# Changes to a minibinder against an anti-sigma factor antagonist

The target was an anti-sigma factor antagonist from Nitrospirota.

Target sequence: MKTNLEIRQGAAVVNVSGEINLYTSSHLRETIITLIKKKTAIIVVNMKDVADIDSSGVATFVEALNEMSKYGGKLRFVSVSAKVVKIFNFSKLDRFFEIYTDLEQAVAS

Starting binder sequence: SERAKRAKELYDILAGDIAGFEQGVIDFAKNSSDKDPDYVAKIIQDNLDHIAPHYKTLADLKAQM

This is the structural model for those sequences.
């Protein structure tokens, strides 16, 4: 599993590849928490290469939602696979997540 | 309030997610009785250490309700 951080139009883009599971989510969490500590206004999680997510990944994204709401930050997702979208919907997280198909829209809004 | 309602919804989602994780750890322990107990203990502890920050998130959400 790989995570890569880049800045695009003032937004932090976290590019994730592989499966988000117990072994990989702690590194993803550290990346996101570091950005939250800096009060990053927009965090975009690029899910293009993410095949699956489990309970540890769900918990990480709920943590990020809660922490970012405290300073008005926005957590956004781009290129979420149909499988992962269904997981978000079954978990009732779809109403809390801003999901985009286009990275430019996710960073510009 | 809308903020409290949002916090309750996220709390319920996370609580269910954590409960499923906890049951998985219990099941692993039950299904590993014939394994090296030091290996089993390490796996259980690694899992609990991973979920520990999310108990803090759960408590924080509850306080907002």
């Amino acid at each position: 599993m790989k995570t890569n951080l880049e800045i695009r139009q003032g937004a932090a883009v976290v590019n994730v590849s592989g499966e988000i599971n117990l072994y990989t989510s702690s590194h993803l969490r550290e990346t996101i928490i570091t950005l939250i500590k800096k009060k990053t206004a927009i965090i975009v999680v690029n899910m293009k290469d993410v095949a699956d997510i489990d309970s540890s990944g769900v918990a990480t994204f709920v943590e990020a939602l809660n922490e970012m709401s405290k300073y008005g930050g926005k957590l956004r997702f781009v290129s979420v696979s149909a499988k992962v979208v269904k997981i978000f919907n079954f978990s009732k997280l779809d109403r809390f997540f801003e999901i985009y198909t286009d990275l430019e829209q996710a960073v510009a809004s | 309030s809308e903020r409290a309602k949002r916090a309750k919804e996220l709390y319920d989602i996370l609580a269910g997610d954590i409960a499923g994780f906890e049951q998985g750890v219990i099941d692993f322990a039950k299904n590993s009785s014939d394994k090296d107990p030091d290996y089993v203990a390490k796996i259980i502890q690694d899992n609990l250490d991973h979920i520990a920050p999310h108990y803090k998130t759960l408590a924080d959400l509850k306080a907002q309700m």

All structures and binding outcomes here were predicted computationally, and none was measured in an experiment.

1. The first variant combined E9D, L10I and P53R. In the binder's first helix, E9 formed a salt bridge with target R95 and, like L10, lay against target F96; in its second helix, P53 touched target R29. Introducing the three changes decreased predicted affinity, so the starting design stayed. The variant could not be placed reliably on the target, and no single change could be blamed.

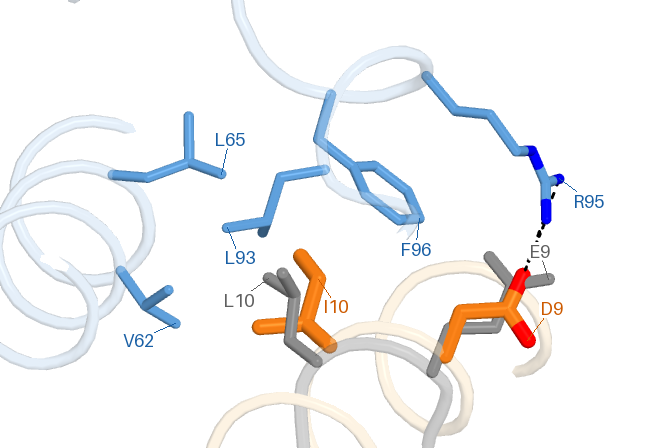
L10I and E9D near target V62, L65, L93, R95 and F96, with old side chains in gray, new ones in orange and target residues in blue. Dashes in these pictures mark polar contacts in a single prediction; the discussion ignores those that don't recur across predictions.

2. Q64L replaced a glutamine near the binder's C terminus that hydrogen-bonded to target N66. Once this change was made, the predicted interaction was severely undermined, and Q64 was kept. The binding geometry was uncertain, but a leucine side chain cannot form that hydrogen bond, which may have contributed.

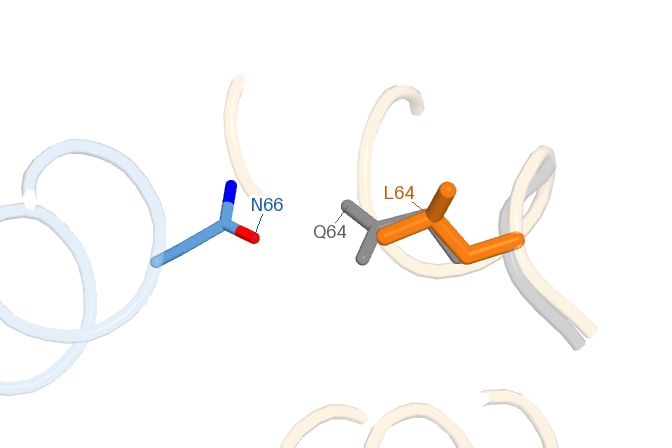
Q64L beside target N66, with the variant superimposed on the earlier design's pose.

3. R6D, D60E and L61A came together. Binder R6 rested on target F96, while binder D60 hydrogen-bonded to target N66 and paired with K70, close to the like-charged E67. Binder L61 also touched N66. This variant was predicted to bind far less strongly than the starting design and was dropped. It had no dependable pose, and the effects of the charge reversal, the longer acid and the lost hydrophobic bulk could not be separated.

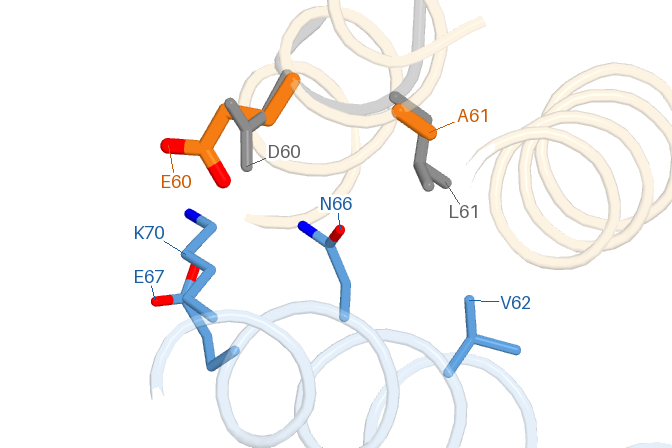
D60E and L61A near target V62, N66, E67 and K70, overlaid on the earlier design's pose.

4. The next variant carried E9D, D17E and L61F. Binder E9 contacted target R95 and F96, binder D17 lay against target S55 and V58, and binder L61 met target N66. Introducing these changes increased predicted affinity, making this the best design so far. D9 kept the old contacts, E17 added hydrogen bonds to target S55 and S91, and F61 covered target V62 as well as N66. Elsewhere, binder F21 reached target S56, and binder T57 shifted from target E63 to N66. The longer reach at 17 and the larger hydrophobic face at 61 were both plausible contributors, though neither was isolated.

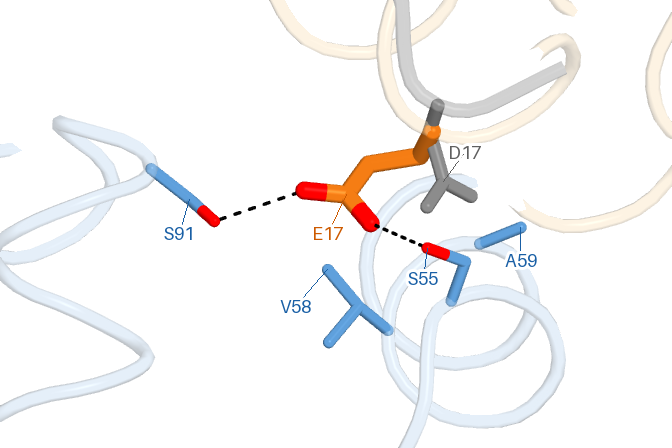
D17E with target S55, V58, A59 and S91.

5. H54F altered a second-helix histidine that now sat against target A59 and E63. With phenylalanine in place, the modelled interaction was strengthened, and the change was carried forward. F54 kept both neighbours and added target T60, to which binder H50 also gained a hydrogen bond. A nonpolar side chain probably suited the methyl groups of A59 and T60 better than the polar imidazole had.

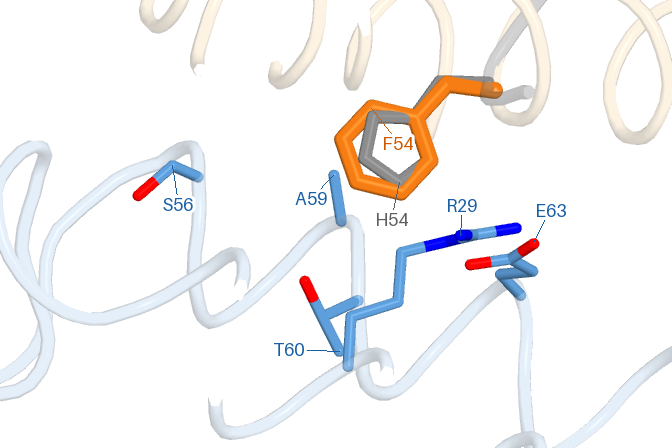
H54F among target R29, S56, A59, T60 and E63.

6. P53A replaced the binder proline that touched target R29. The variant was predicted to bind more strongly than the best design so far and took its place. A53 only grazed target R29 and E63, and binder H50 lost contacts with target S25 and T60, so added contact did not explain the gain. Removing a proline may have made the helix more regular. Binder K56 also no longer lay near target K70, possibly easing a repulsion.

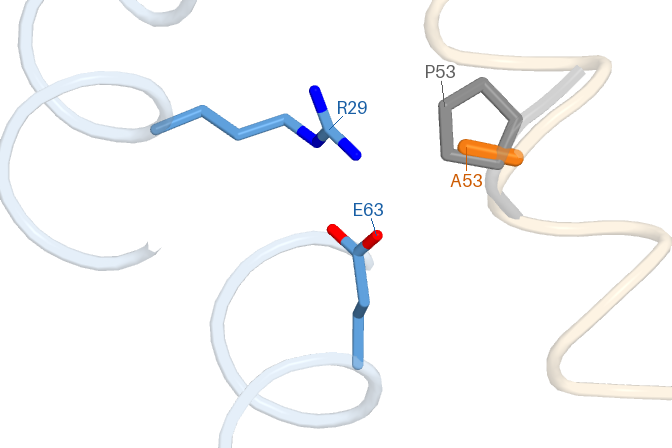
P53A beside target R29 and E63.

7. D9E restored the original glutamate where the binder's aspartate paired with target R95 and touched F96. Introducing it left predicted affinity essentially unchanged, and D9 stayed. E9 made the same contacts, so either acid apparently served. This suggested that the gain in variant 4 owed more to D17E, L61F or both.

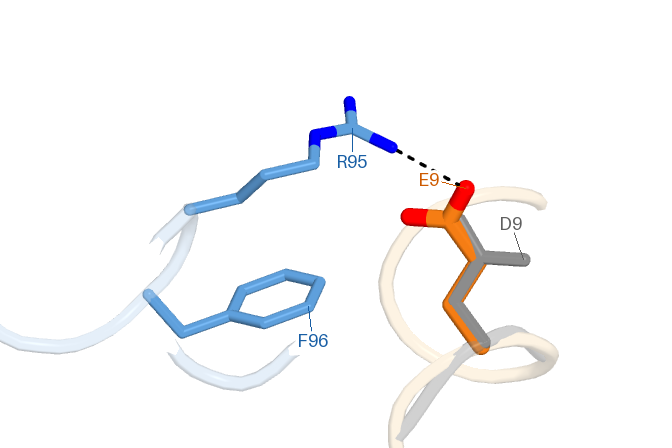
D9E with target R95 and F96.

8. T57A shortened a second-helix residue that leaned on target N66. Once it was made, the computed interaction was weakened, so T57 was retained. Alanine scarcely reached target E63 or N66, and the loss of threonine's packing against that target helix was the likely cost.

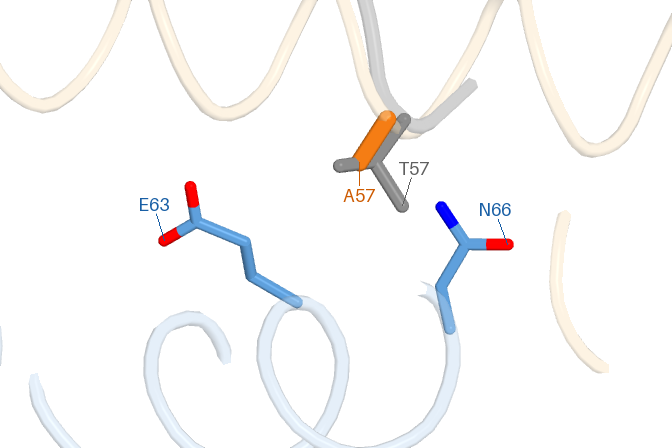
T57A beside target E63 and N66.

9. L10V changed the binder leucine lodged against target L65 and F96. In the prediction, this variant bound far less strongly than the best design so far, and it was set aside. V10 still touched F96 but no longer L65. Valine is shorter and branches next to the backbone, so it probably filled this hydrophobic patch less well while also being less favorable in a helix.

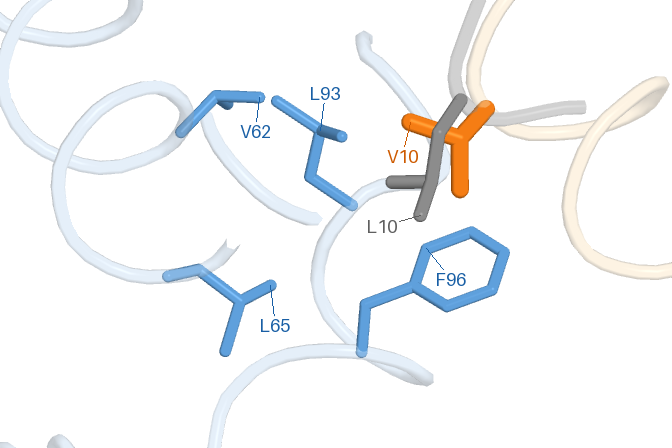
L10V with target V62, L65, L93 and F96.

10. E17G removed the binder side chain that hydrogen-bonded to target S55 and S91 and lay on V58. Introducing glycine sharply decreased predicted affinity, and E17 stayed. Only a backbone hydrogen bond to target S55 remained at this position. Uncovering V58 and putting a flexible residue in the first helix could both have contributed.

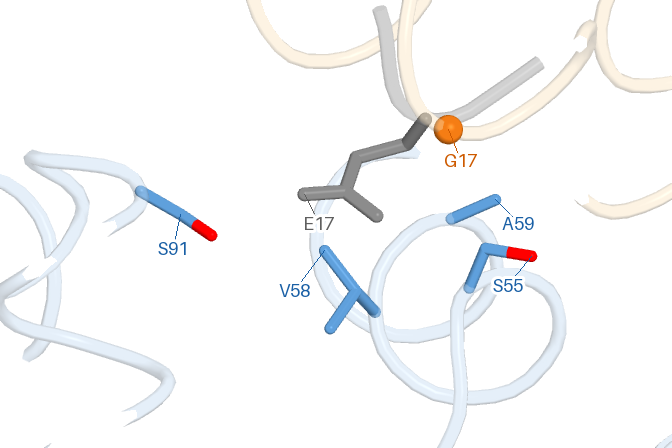
E17G near target S55, V58, A59 and S91.

11. E17Q exchanged the same glutamate, with its contacts to target S55, V58 and S91, for a neutral amide of similar shape. After this change the predicted interaction was about as strong as before, and E17 was kept. Q17 bonded to both serines and still covered V58, which suggested that the negative charge was dispensable.

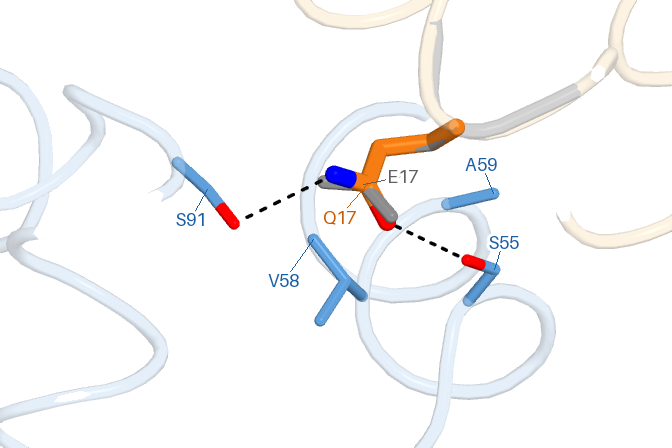
E17Q with target S55, V58, A59 and S91.

12. L10W, I13E and E17L altered the first helix together. Binder L10 touched target L65 and F96, binder I13 nestled among target K92, L93 and F96, and binder E17 met target S55, V58 and S91. The variant was predicted to bind far less strongly than the best design so far and was discarded. W10 kept only F96, E13 kept only K92, and L17 lay on target S55, V58 and A59. Binder R6 and D9 also lost their hold on target F96, and the salt bridge to R95 broke. A charge in a hydrophobic patch or an oversized ring could have disturbed this end of the interface, but the changes were not separated.

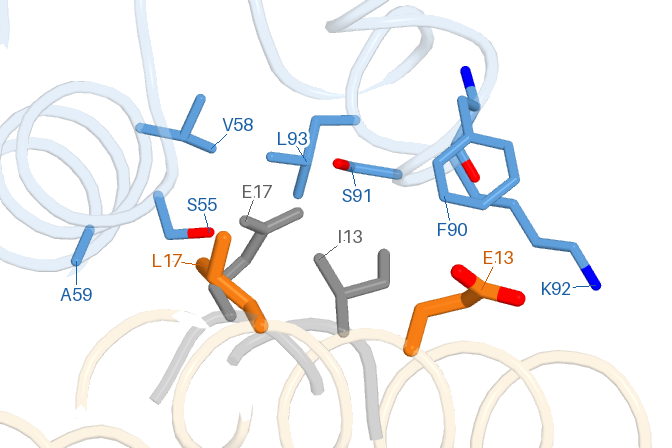
E17L and I13E with target S55, V58, S91, K92 and L93.

13. E17R reversed the charge of the binder residue spanning target S55, V58 and S91. Introducing arginine greatly decreased predicted affinity, so E17 remained. R17 still hydrogen-bonded to both serines and touched V58, so the contacts did not account for the loss. Its length, or its positive charge in the neighbourhood of target K92, may have been unfavorable.

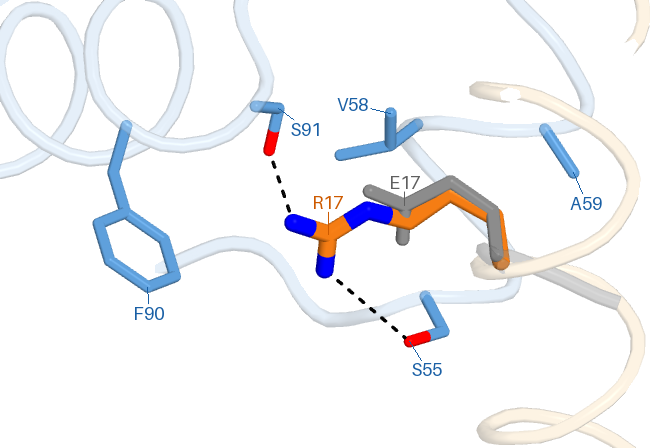
E17R among target S55, V58, A59, F90 and S91.

14. F54L put a smaller, aliphatic residue where the binder's ring lay across target A59, T60 and E63. Once it was made, the predicted interaction was strengthened, and this became the best design so far. L54 kept A59 and E63, while binder H50 left target S26, settled against T60 and hydrogen-bonded to E63. Leucine probably preserved the nonpolar contact while leaving H50 more room.

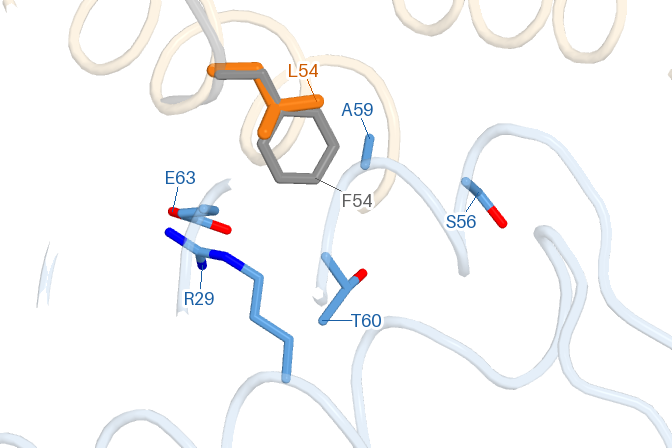
F54L with target R29, S56, A59, T60 and E63.

15. L10I, E17M and T57P were combined. Binder L10 rested on target F96, binder E17 contacted target S55, V58 and S91, and binder T57 met target N66. The variant was computed to bind far less strongly than the best design so far and was not kept. I10 and P57 retained those partners, while M17 traded the hydrogen bonds for packing against target V58, V62 and L93. Binder L14, F21 and F61 lost contact with target A59, S55 and V62, respectively. A helix-distorting proline was one suspect and, given L10V, a beta-branched residue at 10 was another, but neither was isolated.

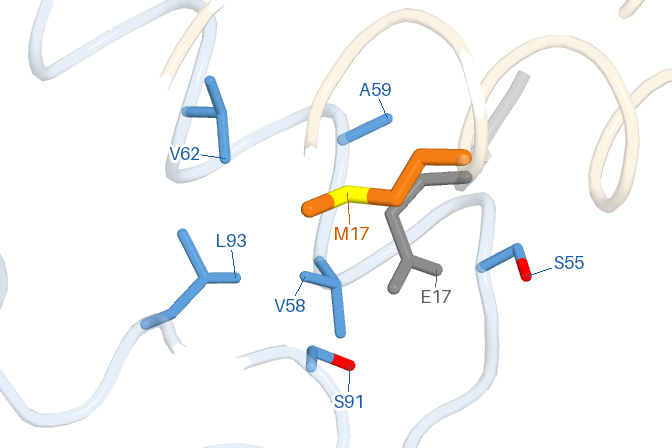
E17M near target S55, V58, A59, V62, S91 and L93.

16. L14W enlarged a first-helix leucine seated on target A59 and V62. Introducing tryptophan caused a large drop in predicted affinity, and L14 stayed. W14 kept both contacts and added target V58, so touching more of the target did not help. The indole may have been too bulky to sit comfortably between the helices.

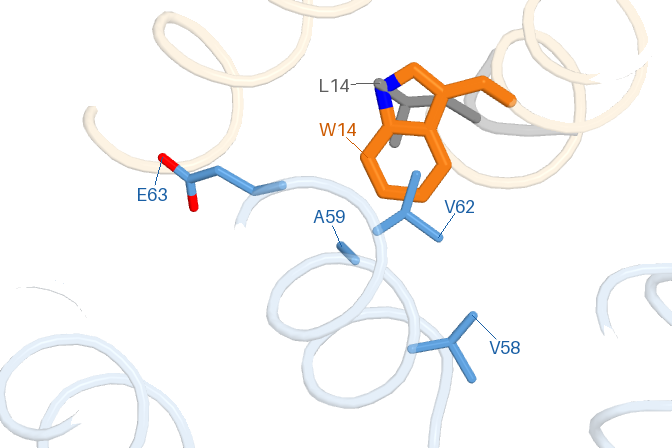
L14W against target V58, A59, V62 and E63.

17. A53S added a hydroxyl to the binder alanine that brushed target R29 and E63. With serine in place, the modelled interaction was preserved at about the same strength, and A53 was retained. S53 hydrogen-bonded to both target residues. Those bonds may have done little more than replace bonds to water.

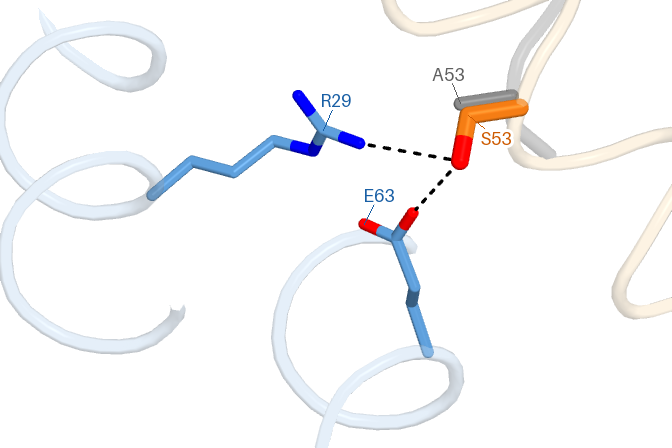
A53S beside target R29 and E63.

18. L54R placed a charged side chain where the binder's leucine lay on target A59 and E63. This variant was predicted to bind far less strongly than the best design so far, so L54 stayed. R54 hydrogen-bonded to target T60 and the backbone of S56, but binder H50 lost its contacts with target T60 and E63. The new bonds probably could not repay the cost of partly burying a charge and displacing H50.

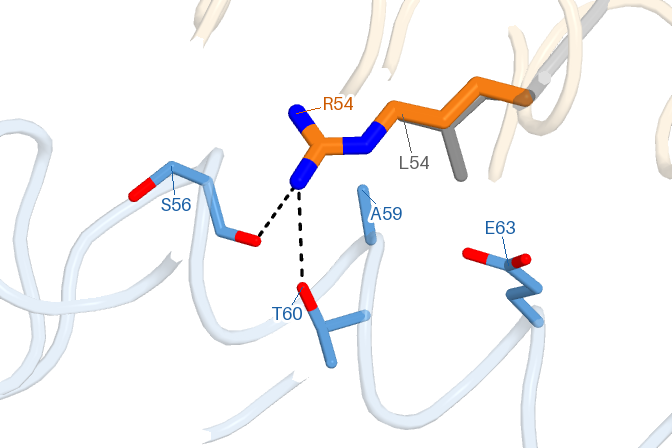
L54R with target S56, A59, T60 and E63.

19. E17F substituted an aromatic ring for the binder glutamate that bonded to target S55 and S91 and touched V58. Introducing it left predicted affinity about the same, and E17 was kept. F17 lay against target S55, V58, S91 and L93, so broader packing apparently made up for the lost hydrogen bonds.

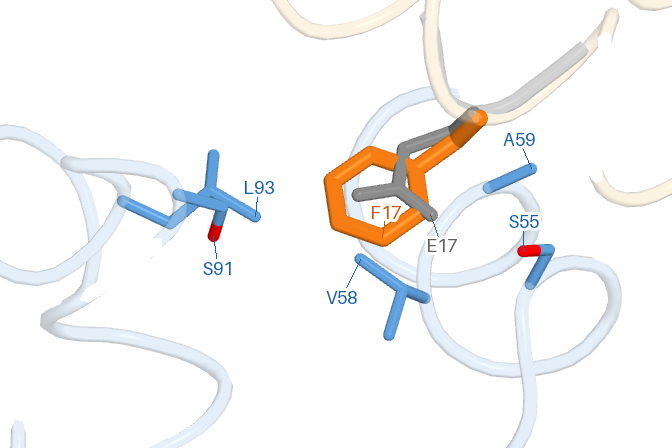
E17F among target S55, V58, A59, S91 and L93.

The best design overall was variant 14, which differed from the start by E9D, D17E, P53A, H54L and L61F. It was predicted to bind far better than the starting design, with a confidently modelled interface.

Final binder sequence: SERAKRAKDLYDILAGEIAGFEQGVIDFAKNSSDKDPDYVAKIIQDNLDHIAALYKTLADFKAQM

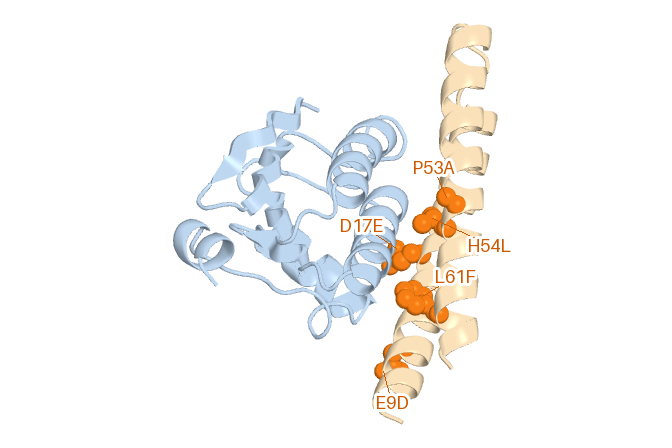
The final complex, with the target in pale blue, the binder in pale orange and the side chains that differ from the start as orange spheres.

On the binder's first helix, the predictions favored medium-sized hydrophobic residues, with L10, I13 and L14 covering target A59, V62, L93 and F96. Either acid served at binder position 9, opposite target R95. Position 17 needed a side chain that reached target S55, V58 and S91, and glutamate, glutamine and phenylalanine did about equally well.

On the second helix, they favored alanine or serine at 53 and a nonpolar residue at 54, with leucine ahead of phenylalanine and both ahead of histidine. Binder T57, D60 and F61 gathered around target N66, although only the threonine was tested alone. Binder F21, F28, N47 and H50 also made contacts but were never varied.

The predictions argued against valine at binder position 10, tryptophan at 14, glycine at 17, arginine at 17 or 54, proline at 53, alanine at 57 and, in the starting design, leucine at 64. Overall, they favored well-fitted side chains that suit a helix, and extra contacts or hydrogen bonds alone were a poor guide.